# Mutations in a minibinder against a cyanobacterial dihem cytochrome c

A phenylalanine, set in a helix among aliphatic side chains and flanked by arginines, distinguished the site studied on the dihem cytochrome c of Cyanophyceae. The starting design was a helical minibinder of 84 residues. None of the binders described here was made or assayed, and all structures and effects on binding are predictions.

Target sequence: MKQRWQRRWLWGLGLLLSVCSVLGWGLGAWSQGADPAQPSLGRLRLGAELYVQRCGSCHLPVPAQTLSTDTWRVLIQDINHYGIQLQPLPKLDFNLIWPYLRTYSRPIRTGETVPYRLRQSRFFRVLHPGVELSQPIGLGSCKSCHPAAQQLDYITLVPNWQQFSTPTAP

Starting binder sequence: SAALVRSFFKAQLERAKGFSLARLRRSFIAYWLAKNAFIRALDAARSSGSSSSEEEELREIIRLFEDFLDDLVDLIEEREEEEQ

This is the structural model for those sequences.
Amino acid sequence: MKQRWQRRWLWGLGLLLSVCSVLGWGLGAWSQGADPAQPSLGRLRLGAELYVQRCGSCHLPVPAQTLSTDTWRVLIQDINHYGIQLQPLPKLDFNLIWPYLRTYSRPIRTGETVPYRLRQSRFFRVLHPGVELSQPIGLGSCKSCHPAAQQLDYITLVPNWQQFSTPTAP
Amino acid sequence: SAALVRSFFKAQLERAKGFSLARLRRSFIAYWLAKNAFIRALDAARSSGSSSSEEEELREIIRLFEDFLDDLVDLIEEREEEEQ
Repeated sequence: MKQRWQRRWLWGLGLLLSVCSVLGWGLGAWSQGADPAQPSLGRLRLGAELYVQRCGSCHLPVPAQTLSTDTWRVLIQDINHYGIQLQPLPKLDFNLIWPYLRTYSRPIRTGETVPYRLRQSRFFRVLHPGVELSQPIGLGSCKSCHPAAQQLDYITLVPNWQQFSTPTAP
Repeated sequence: SAALVRSFFKAQLERAKGFSLARLRRSFIAYWLAKNAFIRALDAARSSGSSSSEEEELREIIRLFEDFLDDLVDLIEEREEEEQ
């Protein structure tokens, strides 16, 4: 049983790596219409759904990987949400949302500054070249390029999204 | 198996040094989606009663994805500086 399970993983891993090597651009195109930031089933799916409901009611929810695990640990416990007083999360909600955020966020690299706002996130910044963000940044502006952002789908783009990627010159 | 993934990413990082910015960004998204697939596999394995050693191997593979994604960000940032 364990030997068969390990061989299945080796086969699956080898196939995945081979496909990524040959079709490097294809994985991005093939994921259109899928929600790769959400778990498919299981306890993390409930946490992701509750995250969208609780943390996407006042603004669009952001993908967990745009901020670090350290950032999310602070945000989910802090009722002083960027200067706005929130109700504390009920314990049941916390116990479902935090495992999702912890699992799908990224660790901070040694020497990296912990981001507290999207503009400070390296992952956010490198994917949005030439995008001029107003100050203060409103999360509602994401919908101009990401029409399904409310459902945590940040892969689907509007057809003319490139018109917003004008390089900034000195 | 984690050793295989480690060797694979080392080779992929060397290949990526020759990519354009546009290709680096597309590669980042593709590997990010692949990481999410491994996270889903870990969650499914826990639900089906996998051993702790199987879970730890999947966690190590996910860590290797995270390291590789960070390395891609470094390349993108470096290439952005070169093009300024």

In the starting model, that phenylalanine, F123, formed a hydrophobic patch with the target's V126 and L127. The binder covered it with F28 and I29 from helix 2 and with V73 and I76 from helix 3. Alongside, the binder's acidic D70, D71, D74, E77 and E80 formed salt bridges with the target's R106, R109, R122 and R125. Every mutation below was made in the binder, and each variant was built from, and compared with, the best design so far.

## R25->K

The mutation R25->K, in helix 2, gave a poorer predicted binder than the starting design. The arginine had hydrogen-bonded to the backbone of the target's V126 and rested against its P129. Lysine kept the hydrogen bond but lost the proline contact, which suggested that the flat guanidinium group covered the ring better than a slender amine could. A new contact between binder Y31 and target C20 did not compensate, and arginine was retained.

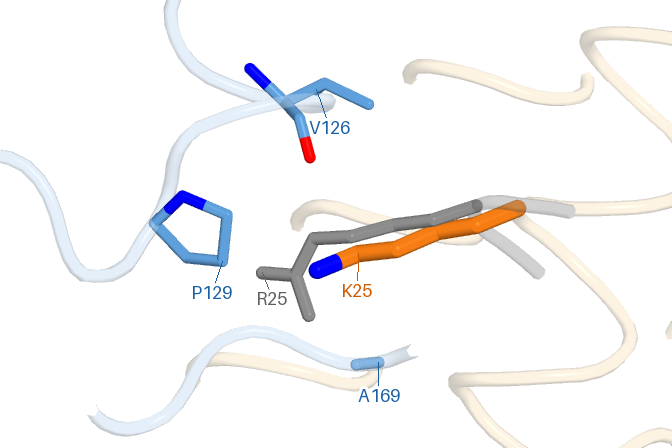
R25->K near target V126, P129 and A169, with the old side chain in gray, the new one in orange and the target's residues in blue. Here and below, any dashes link polar atoms that lie close in one sampled model; the description keeps to bonds found in a majority of the models.

## E54->D

Shortening an acid in helix 3 by E54->D left predicted binding essentially unchanged. Neither side chain made lasting contact with the target. Elsewhere, binder D70 came near the like charge of target E112, without evident cost. The mutation was not kept.

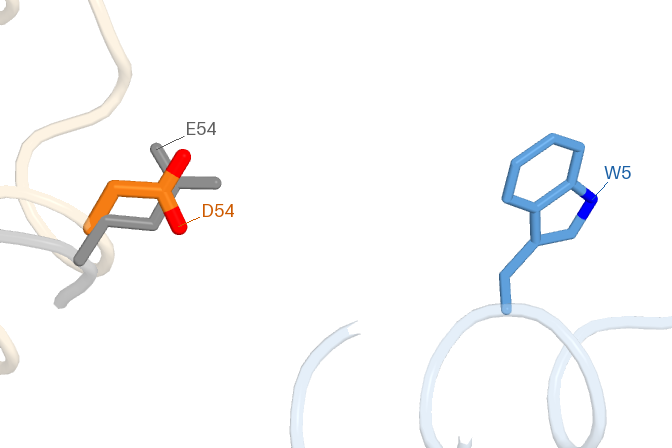
E54->D, shown with target W5.

## D71->P and D74->Y

A variant carrying D71->P and D74->Y was predicted to bind far more weakly. Both aspartates of helix 3 had paired with the target's R109, and the second also with its R122. The variant could not be placed reliably, so its contacts were unknown. Lost charge, a bulky ring or a helix distorted by proline could each have contributed, and both mutations were discarded.

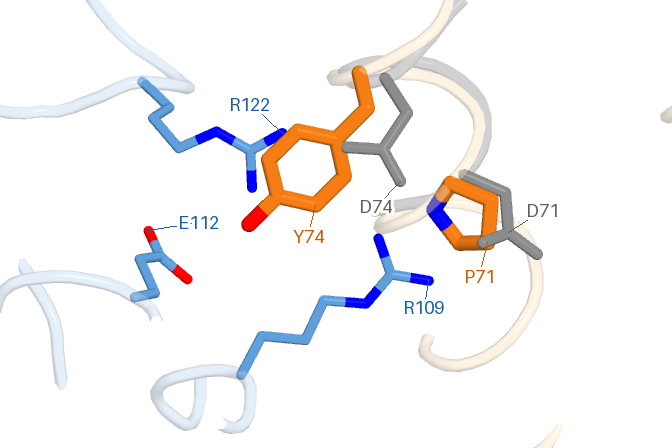
D71->P and D74->Y, overlaid on the earlier design's pose, with target R109, E112 and R122.

## A41->V and V73->F

Together, A41->V and V73->F produced a much poorer predicted binder, which was set aside. Position 41, in helix 2, had no stable partner before or after. Valine 73 had lain against the target's R122, F123 and V126; phenylalanine kept these neighbours and reached its R106, while binder W32 gained contact with target F123. The added contacts did not explain the loss, although the ring may have been too large for the space.

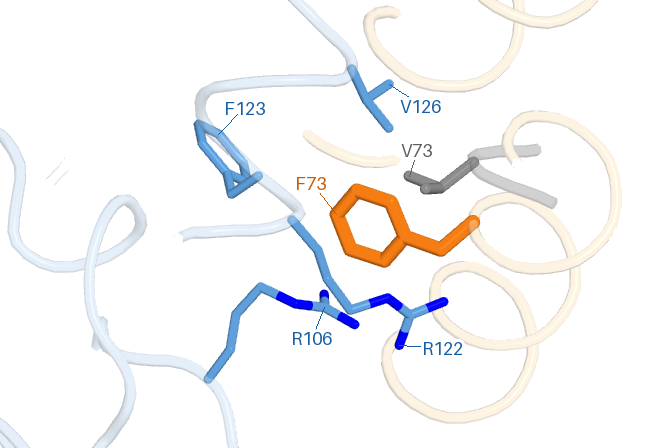
V73->F among target R106, R122, F123 and V126.

## A41->V

On its own, A41->V was predicted to bind about as tightly as the starting design. The valine only grazed the target's W9, and binder W32 lost contact with target I155. The mutation was not adopted, but its neutrality pointed to V73->F as the main cause of the preceding loss.

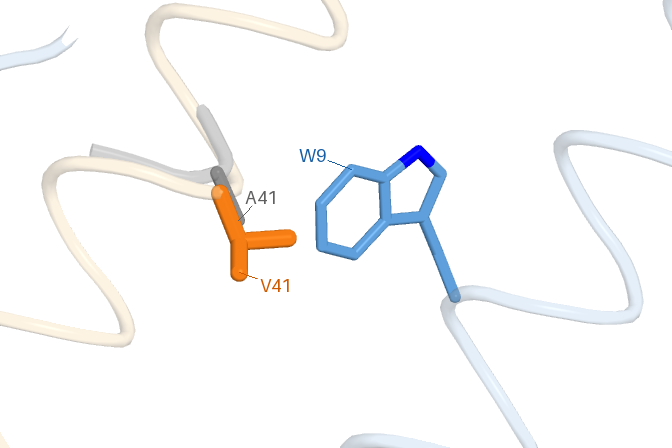
A41->V beside target W9.

## R25->K and D43->S

With R25->K and D43->S in helix 2, the binder was expected to bind much more weakly. The original arginine had engaged the target's V126 and P129, and the aspartate had leaned on its L44. No dependable arrangement emerged for the variant. Because R25->K alone had cost less, the serine probably added to the damage, and neither mutation was carried forward.

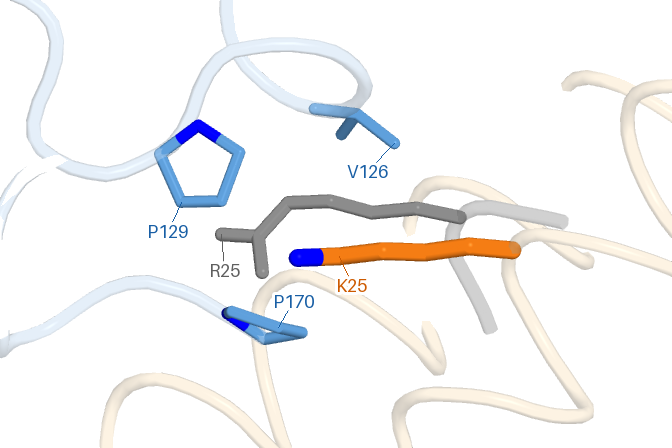
R25->K with target V126, P129 and P170.

## R15->Y and V73->R

The pair R15->Y and V73->R made a far poorer predicted binder and was rejected. Position 15, in helix 1, had made no persistent contact, whereas valine 73 had sat on the hydrophobic patch. The variant's placement was too uncertain to interpret. A long cation would plausibly suit neither the patch nor the target's adjacent R122, but the two mutations were not separated.

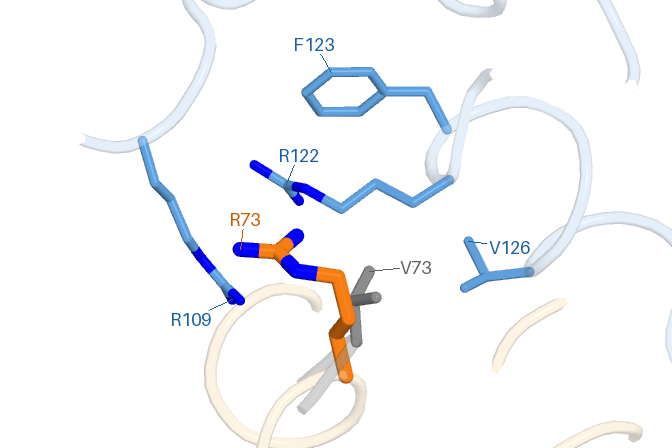
V73->R with target R109, R122, F123 and V126.

## S1->Y

After S1->Y, at the amino terminus, the design was predicted to bind more weakly. Serine had just brushed the target's L10, and tyrosine found no steady partner. The binder moved on the target, and its F38 lost contact with target L13, so the cost may have been indirect. Serine stayed in place.

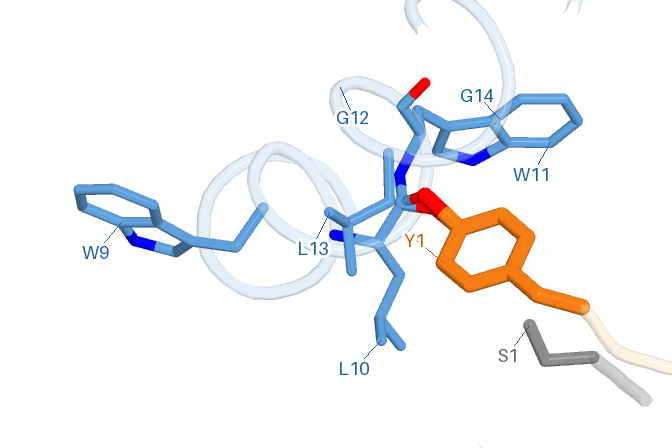
S1->Y near the target stretch from W9 to G14.

## E54->A and L69->I

Combining E54->A and L69->I in helix 3 made no appreciable difference to predicted binding. Position 54 remained free, while isoleucine 69 settled against the target's F123, which leucine had only skimmed. In the shifted complex, binder F28 reached target V126 and binder W32 reached target L127. However, the binder's F8, W32 and F38 parted from the target's L17, I155 and L13, respectively. Gains and losses may have cancelled, and the starting design remained the best so far.

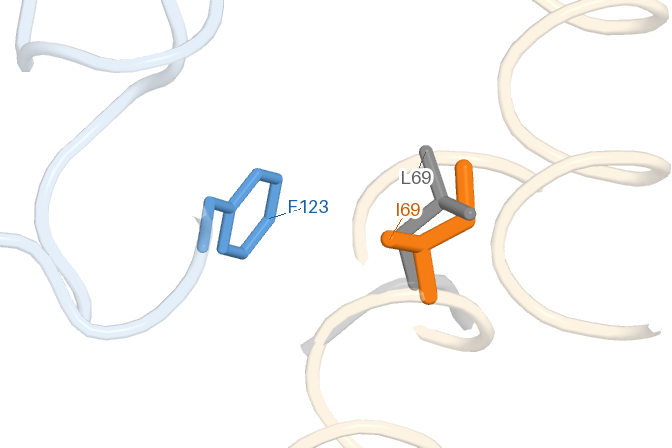
L69->I beside target F123.

## V73->I

The mutation V73->I yielded a better predicted binder. Isoleucine kept valine's contacts with the target's R122 and V126 but not with its F123, which binder W32 now touched. Binder N36 also gained a hydrogen bond to target Q65. A slightly larger aliphatic group apparently fitted where the variants carrying phenylalanine or arginine had fared badly, although the benefit may have come through these surrounding adjustments. This variant became the best design so far.

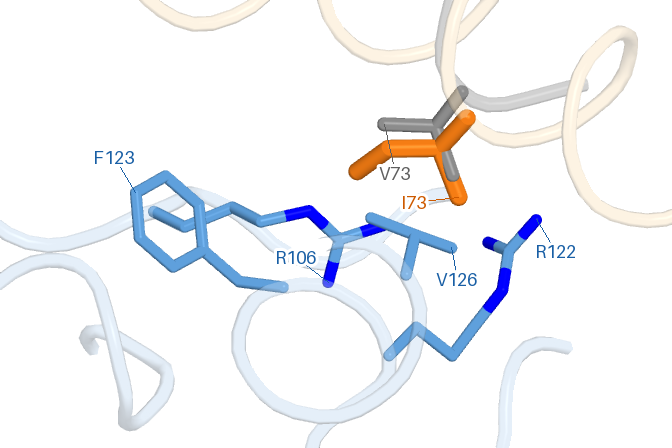
V73->I among target R106, R122, F123 and V126.

## F28->W and E77->D

Adding F28->W and E77->D gave a variant predicted to bind far more weakly than the V73->I design. Phenylalanine 28 had covered the target's F123 and L127, and glutamate 77 had paired with its R122. The modelling gave no trustworthy placement afterwards. Tryptophan may have crowded the patch, or the shorter acid may have fallen short of the arginine; both were dropped.

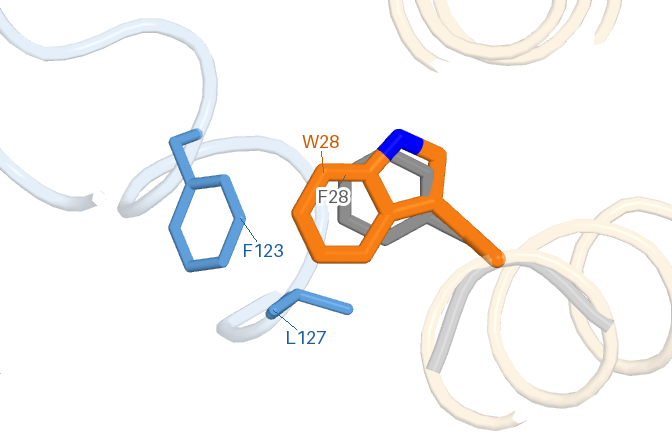
F28->W, overlaid on the earlier design's pose, with target F123 and L127.

## F28->L and E57->P

The variant with F28->L and E57->P was predicted to bind more tightly. Leucine preserved the contacts with the target's F123 and L127, while position 57, early in helix 3, had no stable target contact in either form. The binder shifted so that its W32 met target P63, its K35 replaced its N36 in hydrogen-bonding to target Q65, and its D43 bonded to the backbone of target R45.

The smaller leucine may have let helix 2 seat differently, or proline may have altered the start of helix 3. Neither was examined alone, and both joined V73->I in the best design so far.

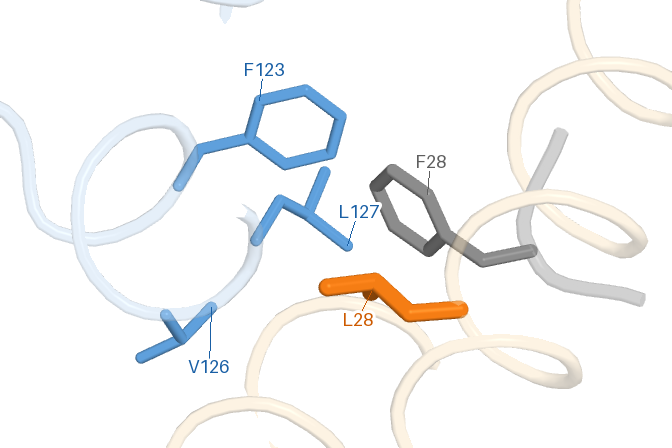
F28->L against target F123, V126 and L127.

## S47->A and E66->D

Predicted binding held level with S47->A and E66->D. Alanine, in helix 2, gave up serine's hydrogen bond to the backbone of target L41. Aspartate, in helix 3, stayed against target P107 but lost the bond to target Q65. As the binder moved, its K35 bonded to the backbone of target Y104, and its R59 approached the like charge of target R102. The lost bonds thus seemed dispensable or replaceable, and the variant was not kept.

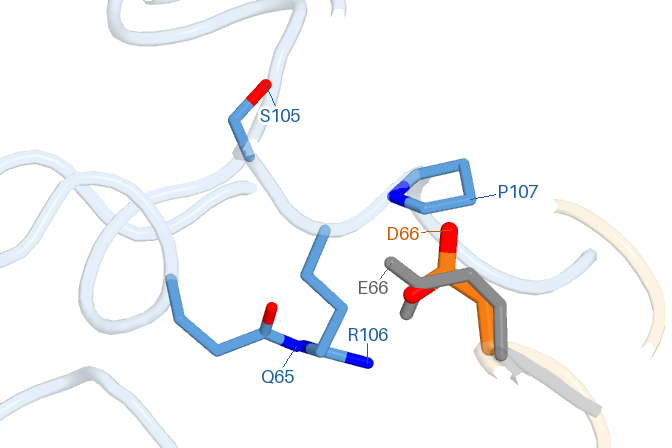
E66->D with target Q65, S105, R106 and P107.

## F8->Y and D70->N

Introducing F8->Y and D70->N gave neither a better nor a poorer predicted binder. Phenylalanine 8, in helix 1, had by then no regular partner, whereas tyrosine touched the target's L17 and bonded to its backbone. Asparagine 70 exchanged salt bridges with the target's R106 and R109 for hydrogen bonds to both and to the backbone of its P107. The complex shifted, and binder K35 again bonded to the backbone of target Y104. Neutral polar contacts may have substituted for charge, but neither mutation was adopted.

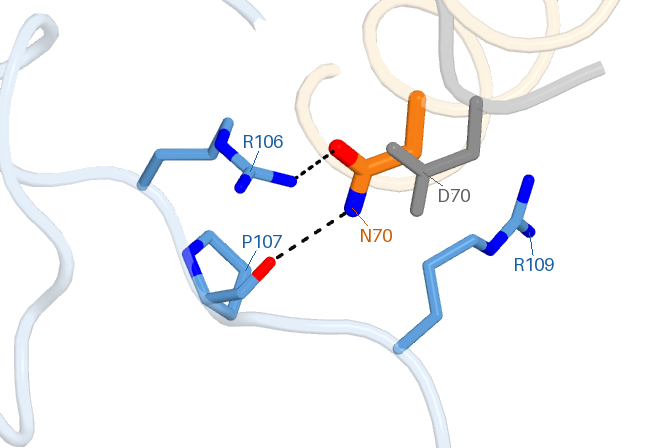
D70->N with target R106, P107 and R109.

## Y31->L and I73->V

A variant with Y31->L and the reversion I73->V was predicted to bind about as tightly as the best design so far, which was retained. Position 31, in helix 2, had no steady contact either way. Valine kept the target's R122 and V126 but lost its F123, which isoleucine had regained by this stage. The binder also shifted, and its D43 lost the bond to target R45. Isoleucine's earlier advantage may have depended on its surroundings, or Y31->L may have offset the reversion.

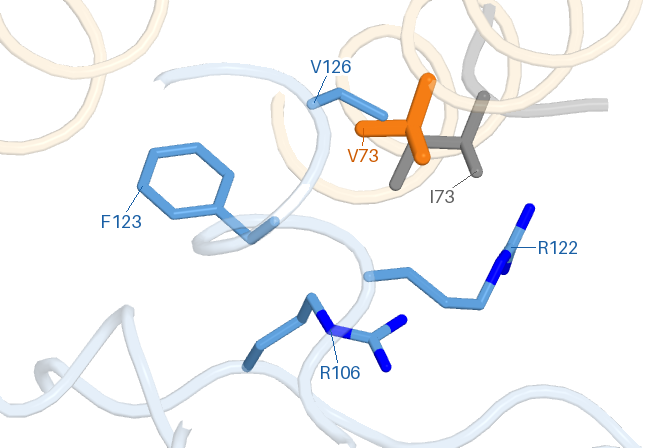
I73->V among target R106, R122, F123 and V126.

## D74->G

Removing a side chain from helix 3 by D74->G had little effect on predicted binding. Aspartate had formed salt bridges with the target's R109 and R122, whereas glycine scarcely reached the latter. The binder moved, and its K35 bonded to the backbone of target Y104. That bond or the neighbouring acids may have covered the loss. The mutation was not carried forward.

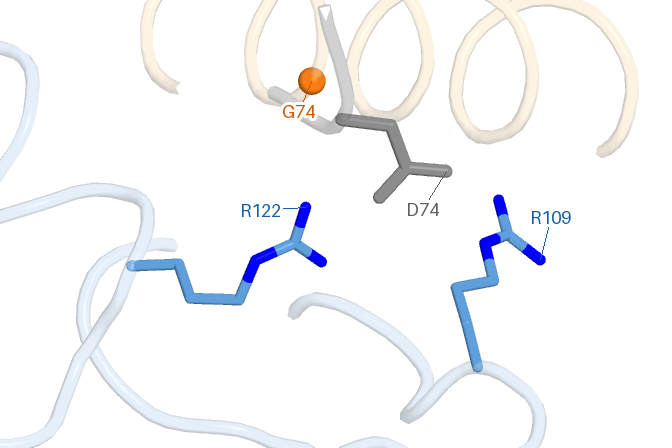
D74->G with target R109 and R122.

## The final design and the preferences of the site

The best design overall carried F28->L, E57->P and V73->I, and was a far better predicted binder than the starting design.

Final binder sequence: SAALVRSFFKAQLERAKGFSLARLRRSLIAYWLAKNAFIRALDAARSSGSSSSEEEPLREIIRLFEDFLDDLIDLIEEREEEEQ

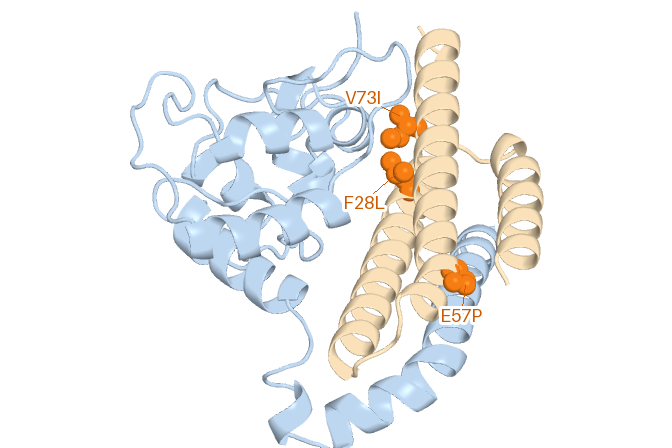
The final complex, with the target in pale blue, the binder in pale orange and the side chains that differ from the start as orange spheres.

Helices 2 and 3 carried the confidently modelled interface. Over the target's F123, V126 and L127, the predictions favored medium-sized aliphatic side chains: leucine at binder position 28, introduced only together with P57, and isoleucine at 73, where valine could also serve. The binder's I29 and I76 completed this cover, its W32 lay among the target's P63, Q65, F123 and I155, and its K35 bonded to target Q65, although none of these binder positions was varied.

Around that core, the predictions favored arginine over lysine at binder position 25, and probably aspartate at 43, which bonded to the target's backbone from R43 to R45. Acids at binder positions 70, 71, 74 and 77 matched the target's arginines, though variants lacking the charge at either 70 or 74 were tolerated. The predictions disfavored tyrosine at position 1 and, by inference, phenylalanine at 73. Arginine at 73, tryptophan at 28, proline at 71, tyrosine at 74 and aspartate at 77 also warranted caution, but each appeared only in a double variant, so its own share of the predicted loss remained unknown.